Side-chain edits in a minibinder against 4-hydroxy-3-methylbut-2-enyl diphosphate reductase

Target, a bacterial enzyme: MRIVKATALGFCFGVRRAIEMVEGAAEERGPIDSLGSVVHNPAVVDGLAAKGVQVVKGLEDVQSSTIAVTAHGRGPEIVKEAAERGVGLVDATCPIVRKSQKAAQSLCADGFKVIIYGEVNHPEVRGVLAWTEGKGMAILDAEAEIDIPRRKVALLAQTTKSEESFAEFVARFSAHNIGRINELHIVNTTCPETDERYHAARELAAECDVLMVVGGRNSANTRKLAQTCASMGVETHHIERADEIVPTWLEGVDSVGVTAGASTPDESIDEVVAQLQSLDKKRNAKGRSKQGRFQPKGMGA

Starting binder, 72 residues: MKKKIKGEGYEIYIEEEEDYYDAYIFLYDEEGIFKIIVQFSPKEIYPNMADPERFLFFLIKRYREISKELAQ

The two are predicted to dock like this:
Amino acid sequence: MRIVKATALGFCFGVRRAIEMVEGAAEERGPIDSLGSVVHNPAVVDGLAAKGVQVVKGLEDVQSSTIAVTAHGRGPEIVKEAAERGVGLVDATCPIVRKSQKAAQSLCADGFKVIIYGEVNHPEVRGVLAWTEGKGMAILDAEAEIDIPRRKVALLAQTTKSEESFAEFVARFSAHNIGRINELHIVNTTCPETDERYHAARELAAECDVLMVVGGRNSANTRKLAQTCASMGVETHHIERADEIVPTWLEGVDSVGVTAGASTPDESIDEVVAQLQSLDKKRNAKGRSKQGRFQPKGMGA
Amino acid sequence: MKKKIKGEGYEIYIEEEEDYYDAYIFLYDEEGIFKIIVQFSPKEIYPNMADPERFLFFLIKRYREISKELAQ
Repeated sequence: MRIVKATALGFCFGVRRAIEMVEGAAEERGPIDSLGSVVHNPAVVDGLAAKGVQVVKGLEDVQSSTIAVTAHGRGPEIVKEAAERGVGLVDATCPIVRKSQKAAQSLCADGFKVIIYGEVNHPEVRGVLAWTEGKGMAILDAEAEIDIPRRKVALLAQTTKSEESFAEFVARFSAHNIGRINELHIVNTTCPETDERYHAARELAAECDVLMVVGGRNSANTRKLAQTCASMGVETHHIERADEIVPTWLEGVDSVGVTAGASTPDESIDEVVAQLQSLDKKRNAKGRSKQGRFQPKGMGA
Repeated sequence: MKKKIKGEGYEIYIEEEEDYYDAYIFLYDEEGIFKIIVQFSPKEIYPNMADPERFLFFLIKRYREISKELAQ
């Protein structure tokens, strides 16, 4: 059985950067209170806790002299309050998210209606909107009815949206609203790694008999990745851990693909690959003629 | 680096900055010129950024298609 990993999978640059920053700060400064999870993954959260990085919901729960802002970023009030309280700040906001925050703030101050193509309840989107003084909004429907009081609109994207889906949103929004706007400012804040991960997953789906999509079921990007794979007609299993693999999924299988969402650590991916290798050895030890894929006789080397 | 692309009813200017690309789309109609400003992700994070022209061409193509549908 051939095991193939997607060419682009797992943690993105922003998540890796954030983890490294908070770990380094904990080593230098002692215990850190992180404002929310650095990543939506319990194993990663537990590993960080062992290194002195505890998750808290907000400033009211802070007990350490240093706090961390995660890759998703926060609104301006958190930065200001930390400074006023004399609490140290590790700002691990992803640079792309920071560009979104700065653009949203600046464009809002210039009288633009700031609209984010994204999920309104996502922490990244909420953090960006917090820089718009309550005037910005997030929508997924480009034809949504919106108020454009000054005929100036700025469009941003949640970083995990594909570039193509953002371009489609912008095209449809513009065509629907062009008669109501004098100025349109587009900030393409989509992360290239999002597109790379989807592309790699499609390639994997085209060449493998079964796919394992590794990551939390609460991860929107992981769920979307699994749906993308399944939409191609390949048998797809969304799992959180290696022990969720059912041996019968591998019956008759010649190739298994492995991909993972942006919040899935290398350790989880490695455990899944190792479990697949173990199940393959176990399958071969019980004899190939008894079960598995019928391999065509006469396929020569 | 600067690049100019001209098509029927529009012009595109792509400017490579140190850390990012900017693009300007000018759409022409009977009422004048409509300017769209497009900013792309920082190159310092992703030095192998996606082709800005792909995004801009897709945008203009889809905009024109959708505009025709909405007109009739």

The binder's fourth strand pairs with target strand L184–N188, its helix lies along target helix E163–A175, and the intervening loop reaches target P95, I96 and P192. All structures, gains, losses and neutral effects described here are computational estimates, not measurements. Edited positions belong to the binder, and the starting design is the first lead.

Round 1. I37V/Y46I alters strand residue I37, which touches target H185, and loop residue Y46, which rests on target I96, C191 and P192. With these edits, the binder is predicted to match the current lead, which stays. V37 preserves the strand pairing and I46 loses only C191, so smaller hydrophobic side chains appear adequate.

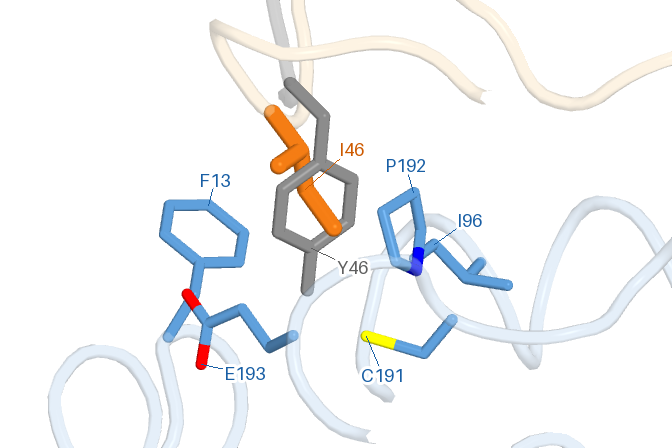
Y46I near target I96, C191 and P192, with the old side chain gray, the new one orange and target residues blue. Only one of the repeated predictions is pictured each time, with dashes for its possible hydrogen bonds; only those that persist from model to model count as bonds in the text.

Round 2. F40L/F55M replaces strand residue F40, beside target K99 and N188, and helix residue F55, against target E163, F166 and A167. Expected affinity is lower. L40 leaves target N188, M55 reaches it, and binder Q39 loses its hydrogen bond to target H185. Flexible methionine may fill the space less well than a ring.

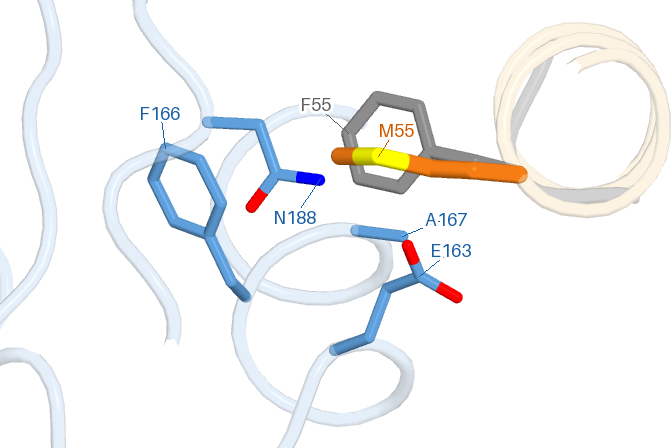
F55M with target E163, F166, A167 and N188.

Round 3. F34S/I66E changes F34, lying on target I178, I181 and L184, and I66, lying on target A171, R172 and A175. The model says the interface weakens. The binder sits differently, with S34 disengaged and E66 only grazing the target around A175. Polar side chains probably suit this largely hydrophobic patch poorly.

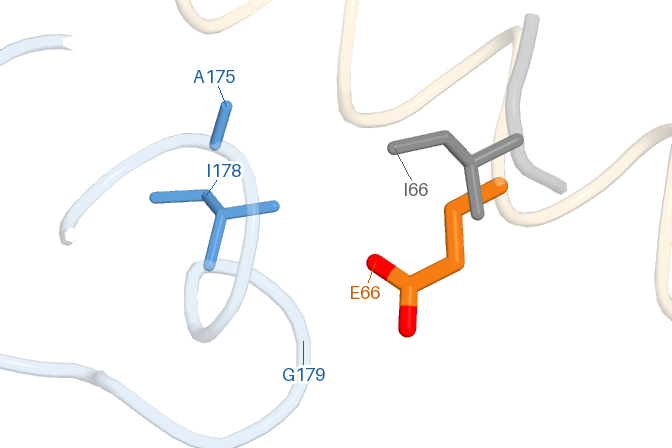
I66E near target A175, I178 and G179, with the old binder laid onto the new pose.

Round 4. V38I/F55Y enlarges V38, which contacts target I186, and adds a hydroxyl to F55, next to target F166. This variant is a weaker predicted binder. I38 retains its contact, but Y55 loses F166, and the salt bridge from binder R54 to target E163 disappears. The hydroxyl may fit badly, although V38I could contribute.

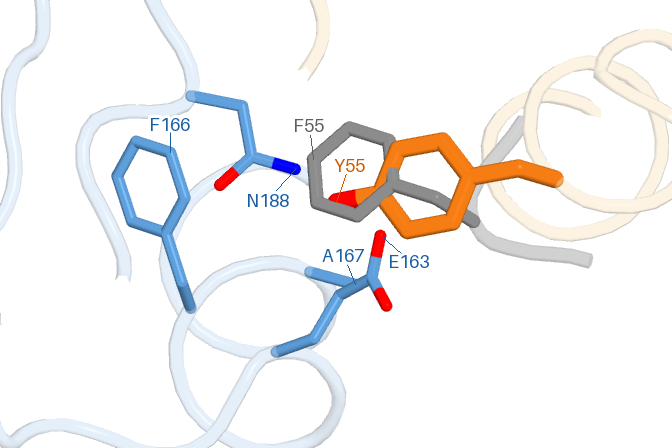
F55Y with target E163, F166, A167 and N188.

Round 5. F34I/I66M returns to the residues covering target I178, I181 and L184 and target A171, R172 and A175. Introducing these edits gives far looser modelled binding. No reliable placement emerges, so contacts cannot explain the loss. Since both replacements are nonpolar, shape may matter alongside hydrophobicity.

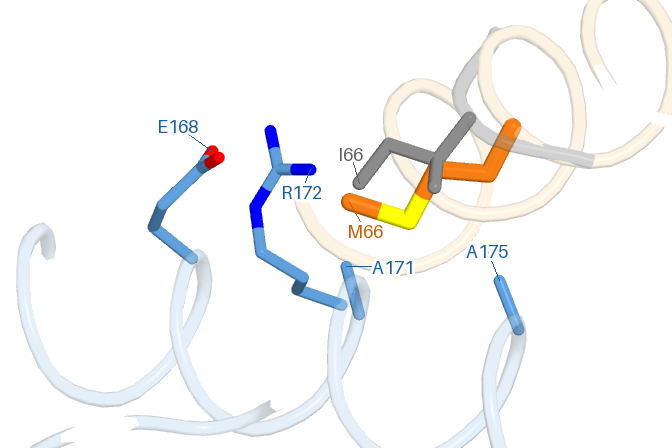
I66M near target A171, R172 and A175, with the variant laid onto the earlier design's pose.

Round 6. I37M/F40R edits I37, whose backbone pairs with target L184 and I186, and F40, which touches target N188. The predicted change in binding is negligible, and the lead stays. R40 forms a salt bridge with target E163, while M37's backbone loses L184 and binder I45 leaves target P95. Gains and losses may cancel.

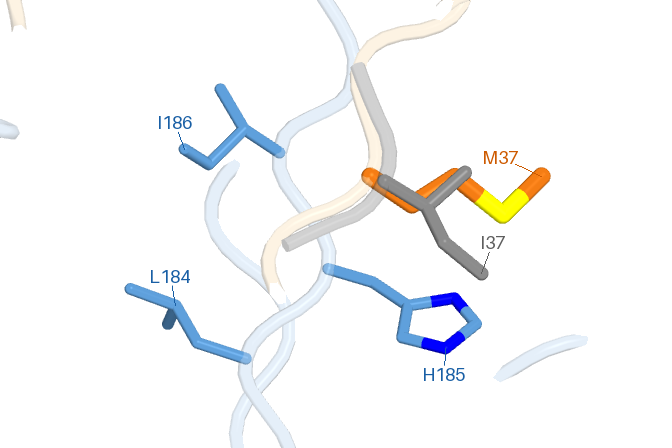
I37M with target L184, H185 and I186.

Round 7. F40M/F58H replaces F40, at target K99 and N188, and helix residue F58, over target E164, A167 and E168. The resulting binder is computed to perform like the current lead, which is kept. M40 retains N188, and H58 hydrogen-bonds to E168. A polar ring seems acceptable at this acidic edge.

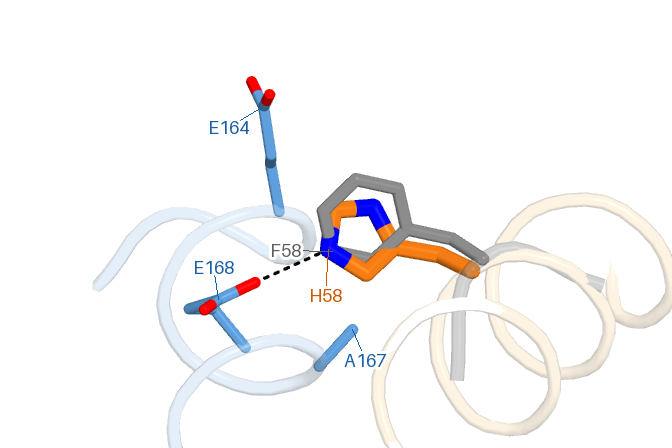
F58H with target E164, A167 and E168.

Round 8. I37S/S41F changes I37, against target H185, and loop residue S41, which hydrogen-bonds to the backbone of target N188 and T190. Expected affinity rises, and this variant becomes the current lead. S37 maintains the strand pairing, F41 lies against target K99, A103, V187 and T189, and binder E44 gains a salt bridge to K99. The added ring plausibly buries enough surface to outweigh serine's lost hydrogen bonds, but neither edit is tested alone.

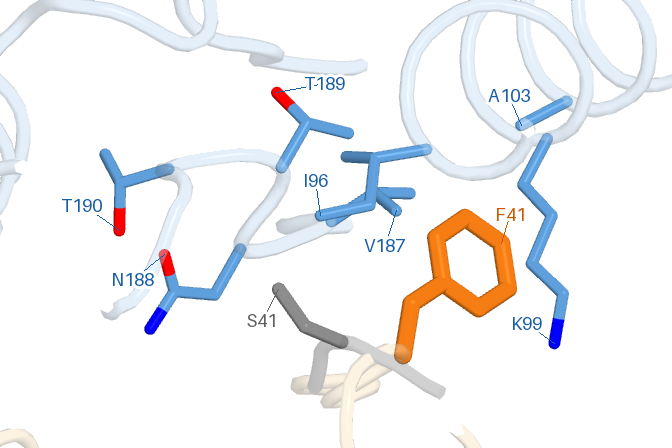
S41F with target K99, A103, V187, N188, T189 and T190.

Round 9. F41Y/R62L alters F41, beside target K99 and V187, and helix residue R62, which forms a salt bridge with target E168. The model indicates a greatly weakened interface. The binder has no dependable placement, leaving the cause open. Leucine cannot pair with a carboxylate, and the tyrosine hydroxyl may also be hard to accommodate.

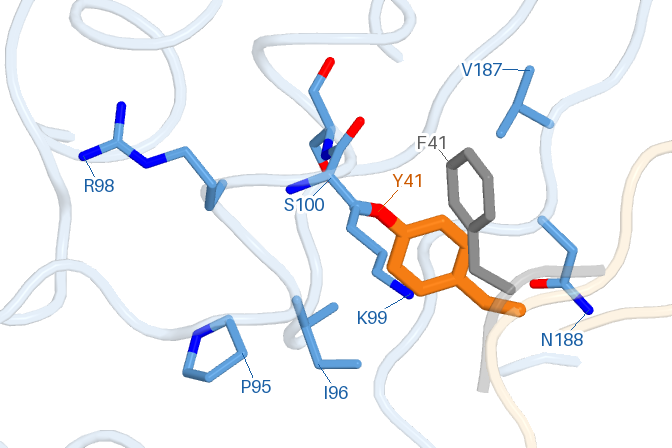
F41Y near target K99, V187 and N188.

Round 10. I45L/Y63D replaces I45, on target P95 and I96, and Y63, which spans target A171, S174, A175 and I178. This variant is predicted to be a much weaker binder. Its position is too uncertain to assign contacts. Exchanging a broad ring for a short charged group on a mostly nonpolar surface is the likelier cause.

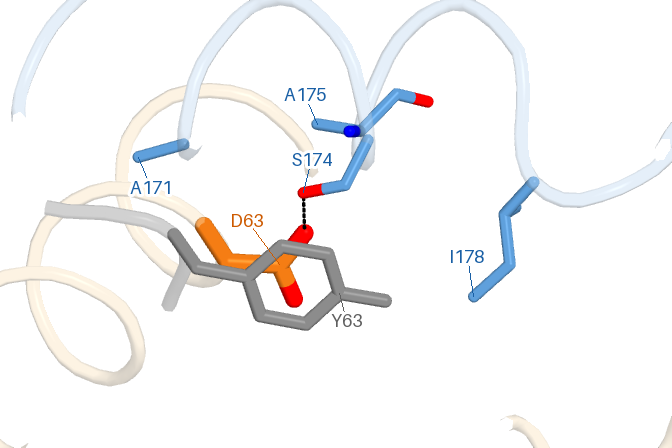
Y63D with target A171, S174, A175 and I178.

Round 11. Q39F/E44H edits Q39, whose backbone pairs with target I186 and N188, and E44, the salt-bridge partner of target K99. The calculations point to looser binding. F39 loses the pairing and only brushes I186, while H44 makes no lasting contact. Disrupted strand pairing may account for the decline.

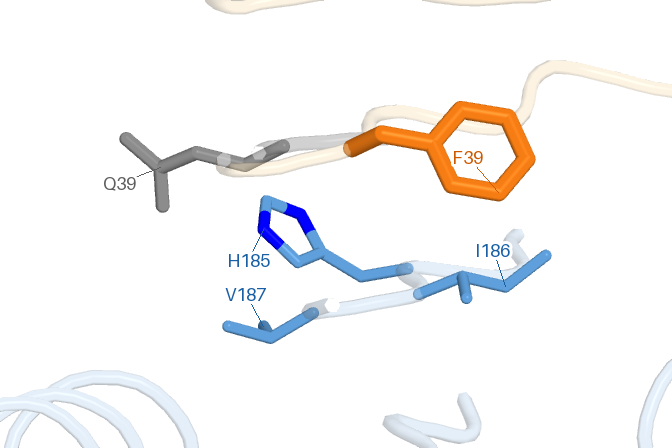
Q39F with target H185, I186 and V187.

Round 12. F34L/Q39W changes F34, now on target I178 and L184, and Q39, paired with target I186 and N188. The predicted effect on binding is a decrease. W39 keeps the pairing and touches target V187, but L34 loses L184 and binder Y63 leaves target I178. Thinner coverage of this hydrophobic patch is a possible reason.

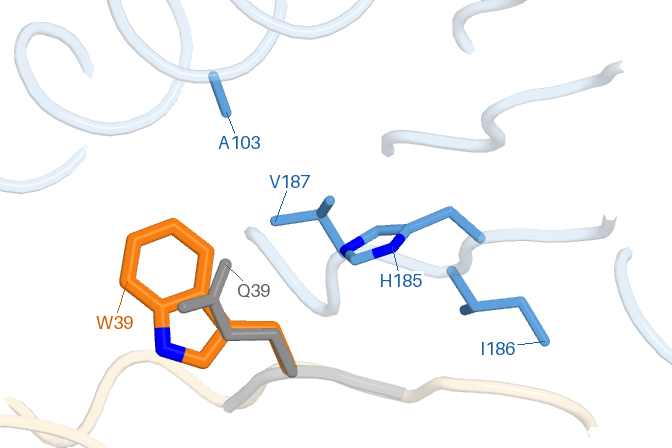
Q39W with target A103, H185, I186 and V187.

Round 13. F40M/R54E replaces F40, on target N188, and reverses the charge of helix residue R54, which pairs with target E163. With these edits, the binder is expected to fall far below the current lead. M40 moves to target V187, E54 disengages, and binder F41 loses target K99 and V187. F40M was tolerated in round 7, in a different background, so suspicion falls on placing an acid near E163.

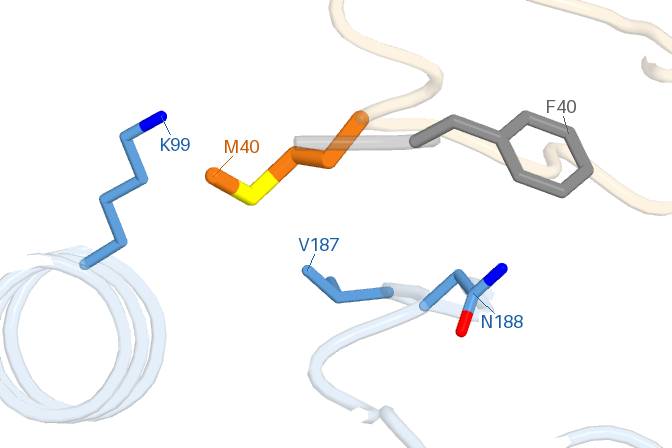
F40M with target K99, V187 and N188.

Round 14. R54K/R62M edits the arginines that form salt bridges with target E163 and E168, respectively. Computed affinity is much lower. The binder shifts, K54 holds no contact, and M62 settles on target A171, S174 and A175. The salt bridges may help position the helix, and here lysine's charge does not preserve the one to E163.

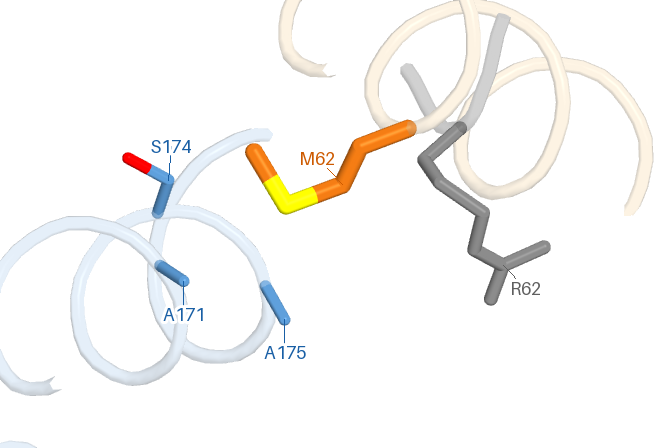
R62M near target A171, S174 and A175, with the old binder laid onto the new pose.

Round 15. I36V/I45S shortens I36, on target L184, and I45, on target P95 and I96. According to the model, the interface weakens. V36 touches target L184 and I186, but S45 loses contact, and binder E44's salt bridge to target K99 breaks. Serine is probably too small and polar to cover the P95 surface.

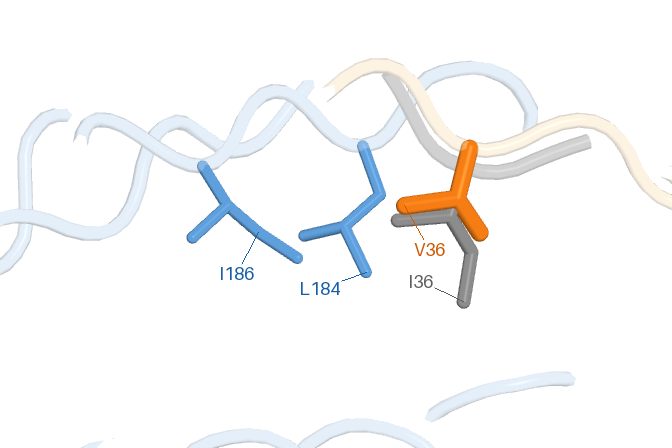
I36V with target L184 and I186.

Round 16. Y20E/I60V changes loop residue Y20 and helix residue I60, neither in steady contact with the target. This variant is a stronger predicted binder and becomes the current lead. The new residues also stay off the target; binder Q39 regains its hydrogen bond to target H185, while E44 loses its salt bridge to target K99. The contacts do not explain the gain, which may arise indirectly through the binder's fold.

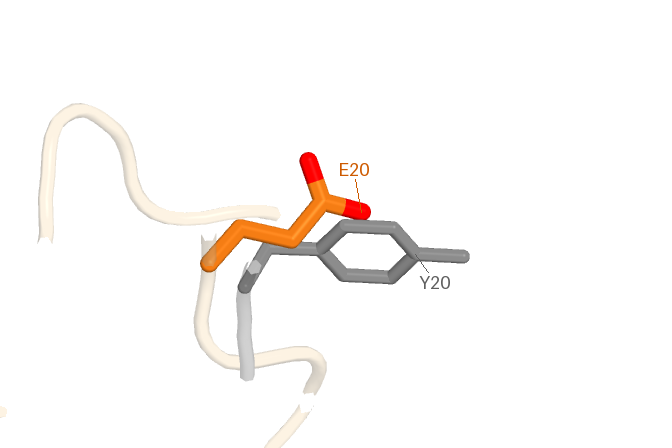
Y20E, with no target residue close enough to draw.

The best design carries Y20E/I37S/S41F/I60V, from rounds 8 and 16. It is predicted to bind far better than the start, with a confidently modelled interface.

Final binder: MKKKIKGEGYEIYIEEEEDEYDAYIFLYDEEGIFKISVQFFPKEIYPNMADPERFLFFLVKRYREISKELAQ

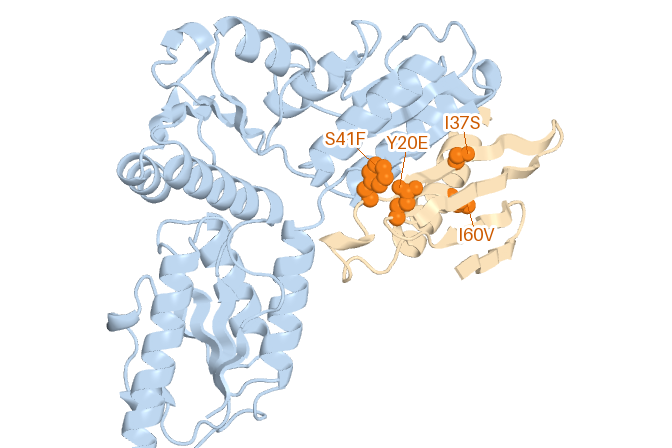
The final complex, with the target pale blue, the binder pale orange and side chains that differ from the start as orange spheres.

Because edits come in pairs, preferences at single positions remain inferences. The predictions favor backbone pairing from binder positions 37 and 39 to target L184, I186 and N188. Position 37 accepts varied side chains, whereas glutamine at 39, which can hydrogen-bond to target H185, fares better than the aromatic replacements tried.

Around this strand, they favor hydrophobic coverage: binder F34, Y63 and I66 over target A171, A175, I178 and L184; aliphatic residues at 36 and 38 against target I186; F55 against target F166; F41 by target K99; and I45 on target P95. Binder positions 40, 46 and 58 appear more permissive.

Facing target E163 and E168, the predictions favor arginine at binder positions 54 and 62, although only R62 shows a salt bridge in the final model. They argue against an acid at 54, an uncharged residue at 62, small or acidic polar residues at 34, 45, 63 and 66, and assuming that a similar hydrophobic residue can replace F34, F55 or I66.